Client: The target is a bacterial protein containing a peptidase M15C domain, and the site spans helices, loops and a little strand.

The target sequence, possibly a single domain, is: MTMFSKSHITPSVFDRIKGLSFKDNCTVPLDTLMYLTVPHYNFDNKTEAGEIIVNTAIADAVLDIFKELFEKRYPIEHIRLIDEYMADDDMSMEANNSSAFNFRTIAGTDRLSRHATGLAIDINPLYNPYVMGNVVQPQSGRPYVDRSLDFPHKITHDDDCFKAFSRHGFSWGGDWGDRKDYQHFEIAI

The starting minibinder, of 86 residues, is: MYGFIRLTDEELEKIAEQIREYFKDDVEVEIDYDKNLIKLYKDGKFEMALKELKEDDGPISRLYRRLDDKSYVFIFRGDNVEIEEL

This is the structural model for those sequences.
């Protein structure tokens, strides 16, 4: 059984992320990133070995969150480094991949995403889409935009995922004003 | 420095066929010609994407991927791909 663990980015992990999530122009120091292994229950109620890179400052909190979710058998389909999807957010979300670190700006701006410093985590993005006006990401998440509907894997304030992240000081993108990002948890530190 | 390598349609088709030969009926292989990459599906679910990435001063592109509790490395050399189970 895979163990909950953390480590600094090793050369072998760096080989997997270089040129993808850790881009050539990445301004984030490599030593501020932490590689975590986090077992989780998938949508078939089987355990999978998850991998996620987060900021060192939140690594222990993130491990505790995933331990709590594991104890509750909270279903998460995939926890894979976004590099398996060529660091493409749309492909990762379409695969329903939960992920964190990806060095990028917020679309249409010069500002770094909270994912760019490993301070944001997306959970089950297919069922918890980003919504702004007519824009839905991932596009396959369109059936899940109306949160008044009953469907599985919906993150709400009563959800165990929300509660776990909230207890560790994360804010939820589903509480944003002019746009909603129902998959998204981030922390200001 | 890393850069994505754009392949011709014919090169993508050759690589896709080599992936099909390696995995047989365990995966479905789809070419996304617009994004210039290859997608793998298992049982109708999207599993991974593969696109050649090359270092300016380094060797060929190596992509590490997981499928069904196994790990693989995909090694791209032009229109050829070598696949190794780790």
């Amino acid at each position: 059984m895979t163990m909950f663990s953390k480590s600094h980015i090793t050369p072998s992990v760096f080989d997997r992320i270089k040129g993808l999530s850790f881009k050539d122009n990445c301004t984030v120091p490599l030593d501020t990133l932490m590689y975590l292994t986090v077992p989780h229950y998938n949508f078939d109620n089987k355990t999978e070995a998850g991998e996620i890179i987060v900021n060192t400052a939140i690594a222990d909190a993130v491990l505790d969150i995933f331990k709590e979710l594991f104890e509750k058998r909270y279903p998460i389909e995939h926890i894979r480094l976004i590099d398996e999807y060529m660091a493409d957010d749309d492909m990762s979300m379409e695969a329903n991949n939960s992920s964190a670190f990806n060095f990028r700006t917020i679309a249409g701006t010069d500002r770094l995403s909270r994912h760019a410093t490993g301070l944001a985590i997306d959970i089950n993005p297919l069922y918890n889409p980003y919504v702004m006006g007519n824009v839905v990401q991932p596009q396959s998440g369109r059936p899940y935009v109306d949160r008044s509907l009953d469907f599985p894997h919906k993150i709400t304030h009563d959800d165990d995922c929300f509660k776990a992240f909230s207890r560790h000081g994360f804010s939820w993108g589903g509480d944003w004003g002019d746009r909603k990002d129902y998959q998204h948890f981030e922390i200001a530190i | 420095m890393y850069g994505f390598i754009r392949l011709t349609d014919e090169e993508l088709e050759k690589i896709a066929e080599q992936i099909r030969e390696y995995f047989k009926d365990d995966v479905e292989v789809e070419i996304d010609y617009d994004k210039n990459l290859i997608k793998l599906y298992k049982d109708g679910k999207f599993e991974m994407a593969l696109k050649e990435l090359k270092e300016d001063d380094g060797p060929i592109s190596r992509l590490y991927r997981r499928l069904d509790d196994k790990s693989y490395v995909f090694i791209f050399r032009g229109d050829n791909v070598e696949i190794e189970e780790l």

How do they meet?

Consultant: Binder side chains cover target L20, Y85, M86, M91 and A95, while salt bridges reach target E51, E77 and R80. Every structure and binding outcome here is computed, not measured. Each trial modifies the incumbent, the best design so far.

Client: Take E52K/R66F/S71H. Binder E52 and S71 have no steady contacts. R66 hydrogen-bonds to the target A49 backbone and pairs with target E51, but lies near positively charged target R80.

Consultant: Predicted binding is weaker, so the start remains the incumbent. The variant cannot be placed reliably on the target, and this trial alone cannot say which substitution is responsible.

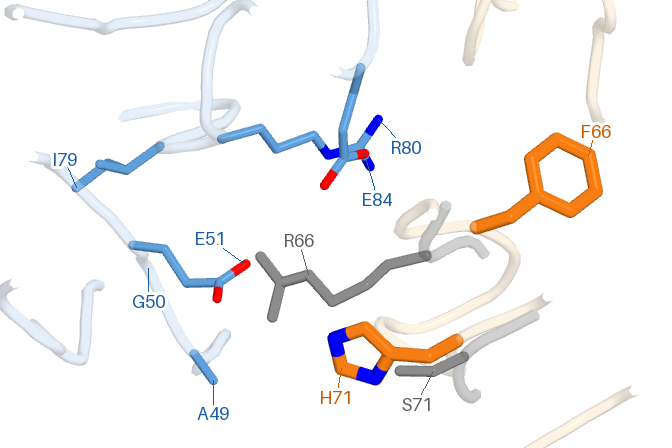
R66F/S71H is overlaid on the earlier pose near target A49, E51 and R80, with old side chains gray, new ones orange and target residues blue. Here and below, any dashes link polar atoms that lie close in one sampled model; the description keeps to bonds found in a majority of the models.

Client: What about L37E/A49N/L53Y? Binder strand residues L37 and A49 rest against target M91, and loop residue L53 against target L20.

Consultant: It is a poorer predicted binder, with no dependable pose. Putting polar groups beside a greasy methionine may be costly, though the tyrosine could also contribute.

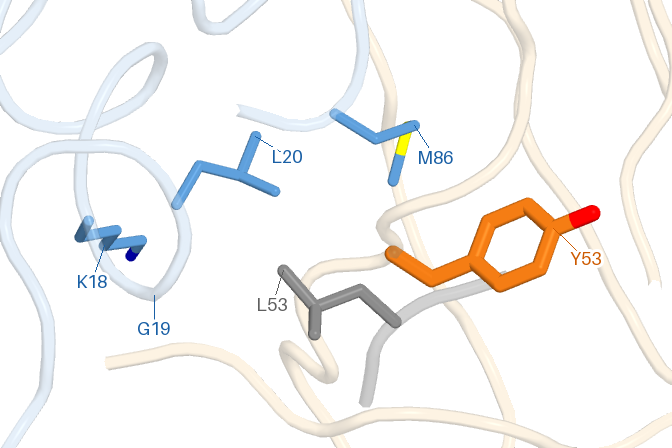
L53Y is overlaid on the earlier pose near target G19 and L20.

Client: And R66F/S71H alone, again replacing the arginine beside target E51 and R80 and the uninvolved serine?

Consultant: Predicted binding is stronger, and both substitutions carry forward. Binder F66 makes a backbone hydrogen bond to target E84, while H71 grazes target R16 and E51. Relieving repulsion from target R80 may outweigh the lost salt bridge. The comparison also identifies E52K as the first trial's liability, although contacts don't explain why.

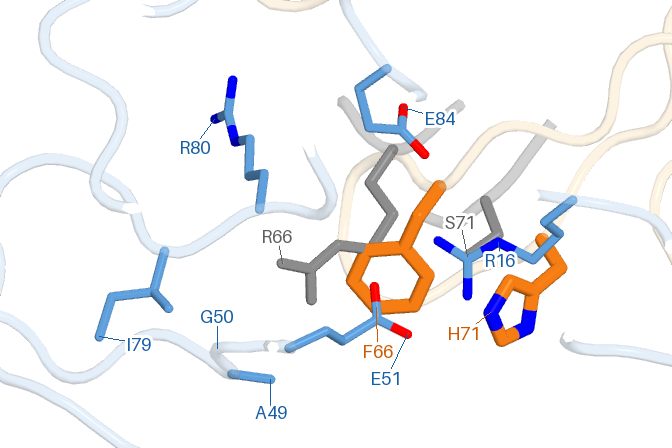
R66F/S71H appears with target R16, E51, R80 and E84.

Client: Next is F4K/L37K/F46H. Binder loop residue F4 contacts target L20 and M86, L37 meets target M91, and strand residue F46 nestles against target Y85, M91 and A95.

Consultant: This is a much poorer predicted binder than the incumbent, and its placement is uncertain. Charged or polar replacements probably suit these hydrophobic surfaces badly.

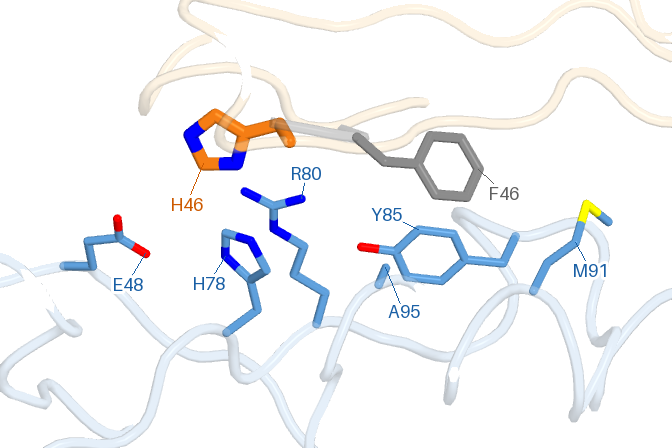
F46H is overlaid on the earlier pose near target Y85, M91 and A95.

Client: How does F46Y/A49V fare? Both binder residues touch target Y85 and M91, and binder A49 shares a backbone hydrogen bond with target E84.

Consultant: Predicted binding is far weaker. No reliable pose emerges, but both substitutions add bulk, so I suspect this patch has little spare room.

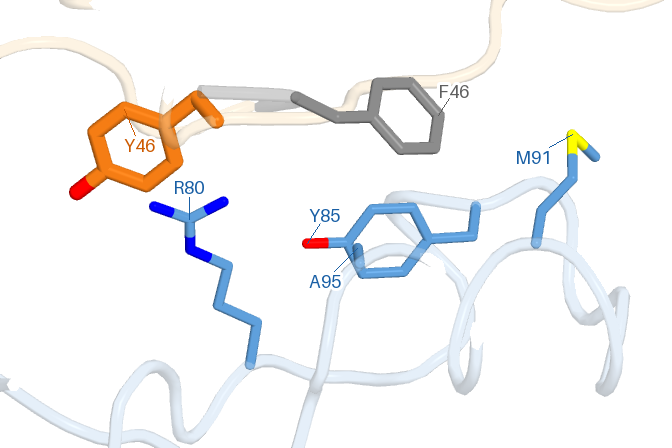
F46Y is overlaid on the earlier pose beside target Y85, M91 and A95.

Client: Consider T8S/L67F/D69N. Binder T8, in a loop, and L67, in a strand, lack steady contacts; loop residue D69 just brushes target A49.

Consultant: It is a much better predicted binder and becomes the incumbent. S8 and F67 still lack steady contacts, and N69 still brushes target A49, so the contacts leave the gain unexplained. Removing a negative charge near an acidic site is one possibility.

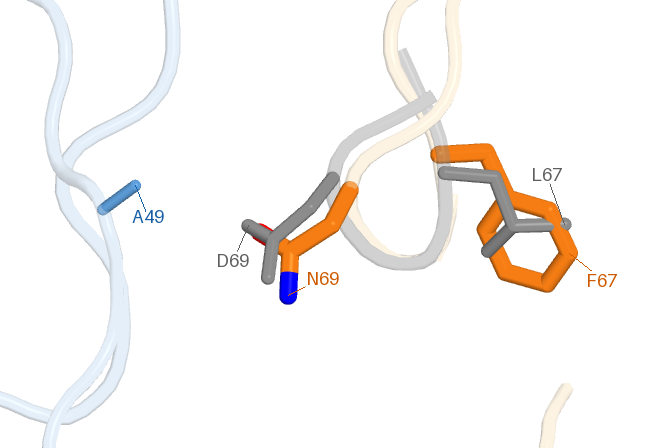
D69N/L67F appears with target A49.

Client: What of E47T/Y64W, both in strands? Binder E47 makes backbone hydrogen bonds to target R80 and Y85, plus a salt bridge to that arginine. Y64 lies against target D15 and R16.

Consultant: Predicted binding is much weaker. T47 keeps the backbone bonds and W64 the same neighbors, but the salt bridge disappears, as does binder L53's contact with target G19. The lost charge pair is a plausible cause, though it isn't isolated.

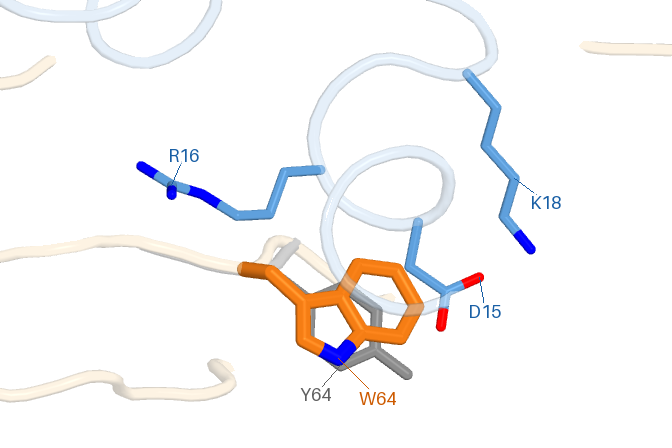
Y64W appears with target D15, R16 and K18.

Client: And L37R/Y64F, where the leucine touches target M91 and the tyrosine target D15 and R16?

Consultant: That gives a far poorer predicted binder, without a trustworthy pose. Charge beside target M91 may again be unwelcome, but losing the tyrosine hydroxyl could matter too.

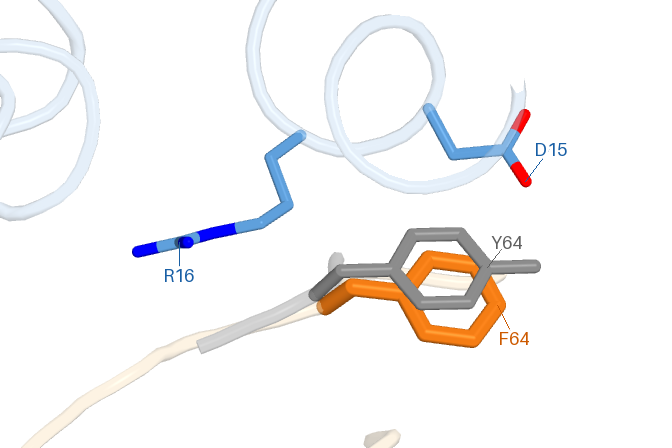
Y64F is overlaid on the earlier pose near target D15 and R16.

Client: Now L53K/R77E. Binder L53 sits against target G19 and L20, while strand residue R77 has no steady partner.

Consultant: Predicted binding is stronger, and the incumbent takes both. K53 keeps contact with target L20 and hydrogen-bonds to the target K18 backbone; binder F46 gains a backbone bond to target Y85. Lysine plausibly suits this spot because its long stem packs while its tip bonds. E77 has no steady contact, but may help indirectly.

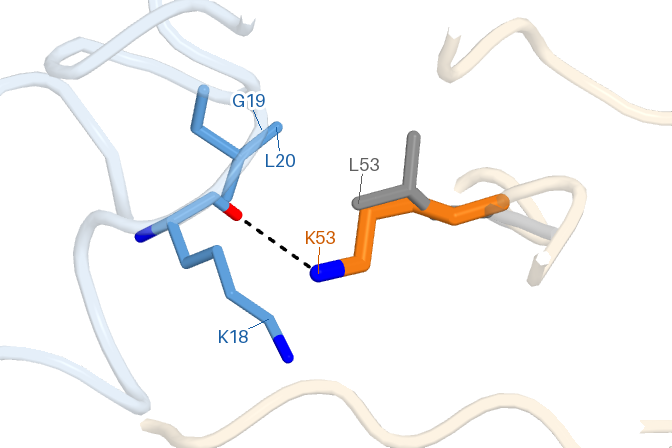
L53K appears with target K18, G19 and L20.

Client: What happens with M1L/M48S? The binder's terminal M1 leans on target D24, and strand residue M48 skims target E84 and Y85.

Consultant: The result is a poorer predicted binder. S48 hydrogen-bonds to the target E84 backbone, but L1 scarcely reaches target D24. Perhaps the new bond doesn't repay the lost packing.

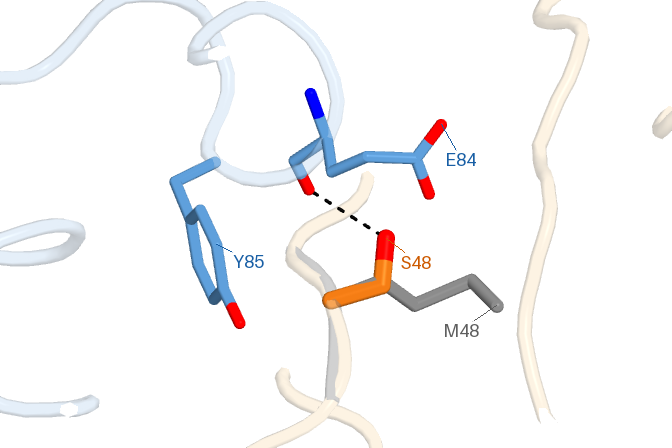
M48S appears with target E84 and Y85.

Client: How about L37Q/L50Y/L63I, all in strands? Binder L37 meets target M91, while L63 presses on target M86, which L50 only grazes.

Consultant: Predicted binding is far weaker, and the pose is unresolved. Altered polarity and shape may disturb packing around both target methionines.

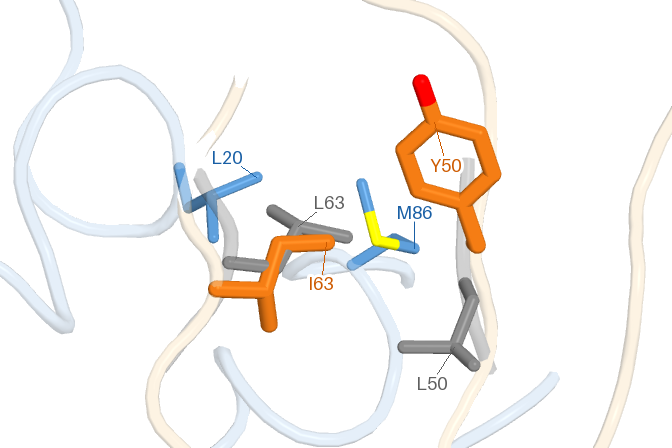
L63I/L50Y is overlaid on the earlier pose near target L20 and M86.

Client: Then F4W/R65K. Binder F4 covers target L20 and M86; strand residue R65 bonds to the target D83 backbone and lies along target E84.

Consultant: Here predicted binding is weaker. W4 keeps the same partners, and K65 bonds to the backbones of target D83 and E84. However, binder K53 loses its packing with target L20, and F66 with target A49, suggesting that the fit shifts elsewhere.

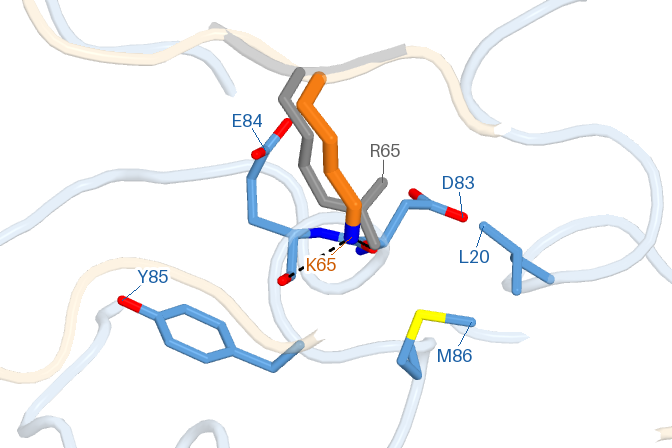
R65K appears with target D83, E84 and M86.

Client: What does F46V/A49L do? Both binder residues contact target Y85 and M91, with backbone bonds to target Y85 and E84 respectively.

Consultant: It makes a much poorer predicted binder, with no credible placement. Shrinking one side chain while enlarging the other probably spoils the fit, even though both stay hydrophobic.

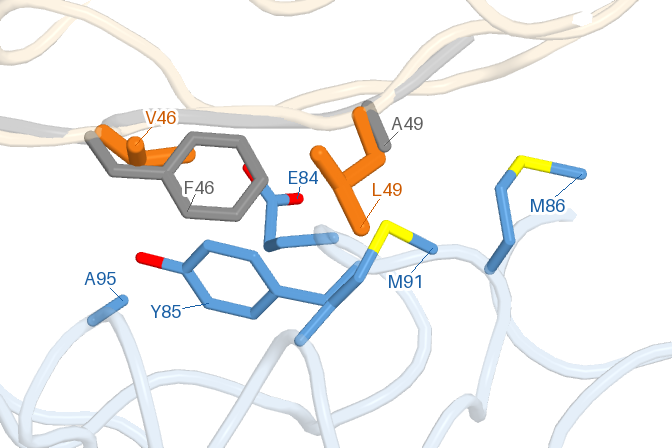
F46V/A49L is overlaid on the earlier pose near target E84, Y85 and M91.

Client: And R65W/F66R? Binder R65 engages target D83 and E84. F66 now rests on target A49 and E51, with its backbone bonded to target E84.

Consultant: Predicted binding is much weaker. R66 regains its salt bridge to target E51 and bonds to the backbones of target A49 and I79. W65 still touches target E84 but loses the bond to target D83. Binder M48 gains packing, yet K45 loses a salt bridge to target D44, and F46 its bond to target Y85. The losses apparently outweigh the gains.

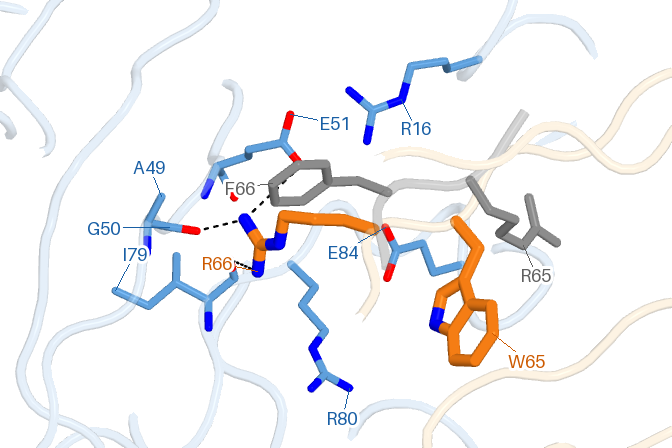
F66R/R65W appears with target A49, E51, R80 and E84.

Client: Consider F46L/H71F. Binder F46 sits against target Y85, M91 and A95, and strand residue H71 lightly touches target R16.

Consultant: It is a far poorer predicted binder. L46 keeps those neighbors and F71 packs against target R16, but position 46's backbone bond to target Y85 goes, along with binder K45's bridge to target D44. Leucine may seat the strand less well than phenylalanine, though H71F could share responsibility.

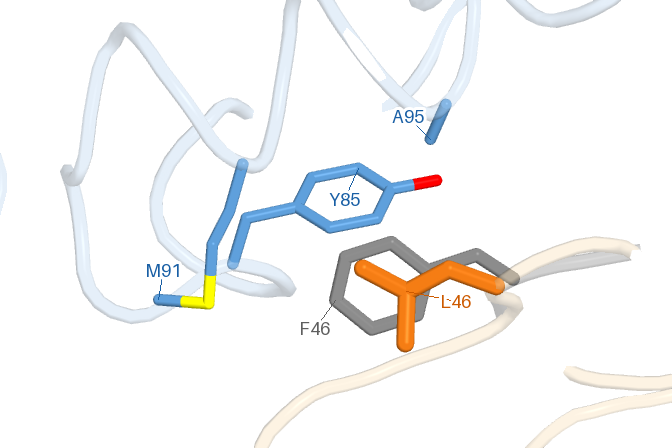
F46L appears with target Y85, M91 and A95.

Client: What about L50F/F66Y/N69H? Binder L50 grazes target M86, F66 lies on target A49 and E51, and N69 brushes target A49.

Consultant: Predicted binding comes out far weaker. All three side chains grow, so crowding is conceivable, but there is no dependable pose to confirm it.

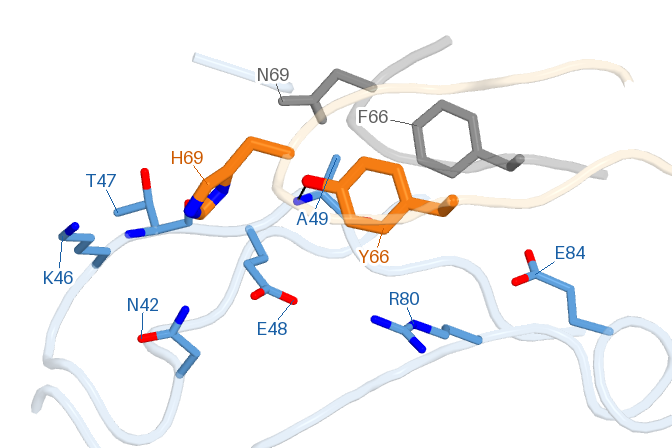
F66Y/N69H appears with target E48, A49, R80 and E84.

Client: And L50I/R65Y, changing the light contact with target M86 and the arginine bonded to target D83?

Consultant: This variant is a much poorer predicted binder, and its position is uncertain. Tyrosine may fail to reproduce arginine's reach to the target backbone, although isoleucine's effect can't be separated.

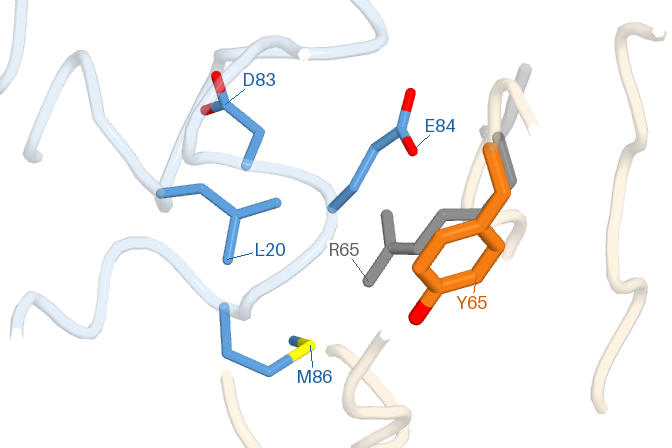
R65Y appears with target D83, E84 and M86.

Client: How does E47P/K51M fare? Binder E47 bonds to target R80 and Y85, and loop residue K51 rests against target M86.

Consultant: Predicted binding is far weaker, with no reliable pose. Proline lacks both a backbone NH and a negative charge, so it probably disrupts the strand's hydrogen bonding as well as the salt bridge. K51M's share is unknown.

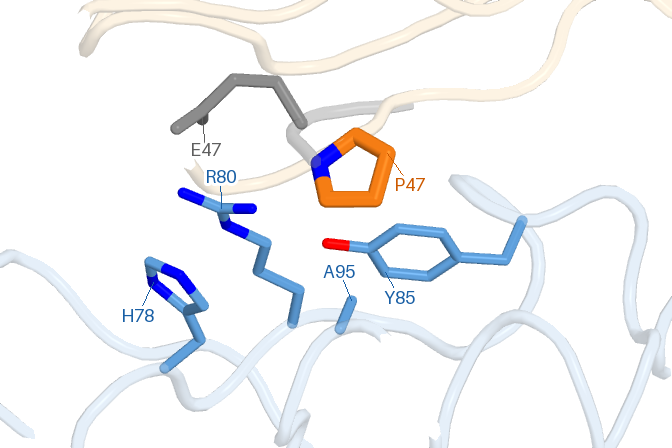
E47P is overlaid on the earlier pose near target R80 and Y85.

Client: Which design is best overall?

Consultant: The incumbent carrying T8S/L53K/R66F/L67F/D69N/S71H/R77E, a far better predicted binder than the start, with a confidently modeled interface.

Its sequence is: MYGFIRLSDEELEKIAEQIREYFKDDVEVEIDYDKNLIKLYKDGKFEMALKEKKEDDGPISRLYRFFDNKHYVFIFEGDNVEIEEL

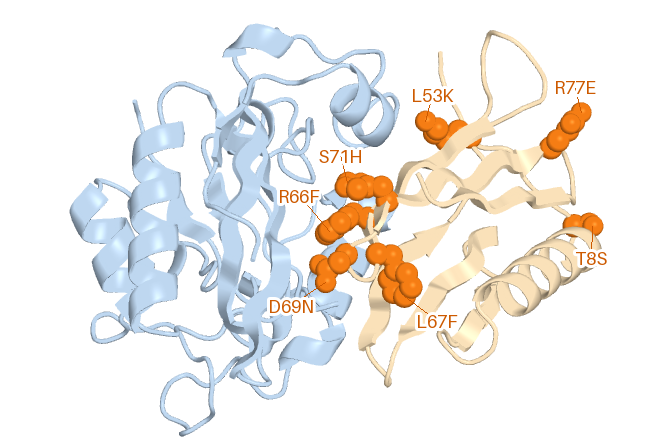
The whole final complex shows the target in pale blue and the binder in pale orange, with side chains that differ from the start as orange spheres.

Client: So what does this target want from a binder?

Consultant: The predictions favor a binder strand whose F46, E47 and A49 make backbone hydrogen bonds to target R80, E84 and Y85. They favor phenylalanine at 46, a small alanine at 49 and leucine at 37 around target M91, with glutamate at 47 pairing with target R80. Hydrophobic binder F4 and L63 cover target M86, and K45 pairs with target D44 and E77.

Around that center, they favor lysine at binder position 53 and arginine at 65 to reach the target backbone, tyrosine at 64 against target D15 and R16, and phenylalanine over arginine at 66. They disfavor lysine at 52, and variants with polar residues at 37, larger ones at 49, aromatics at 65, or replacements for F46 or E47. Since most substitutions come in groups, these preferences are largely inferences about individual positions.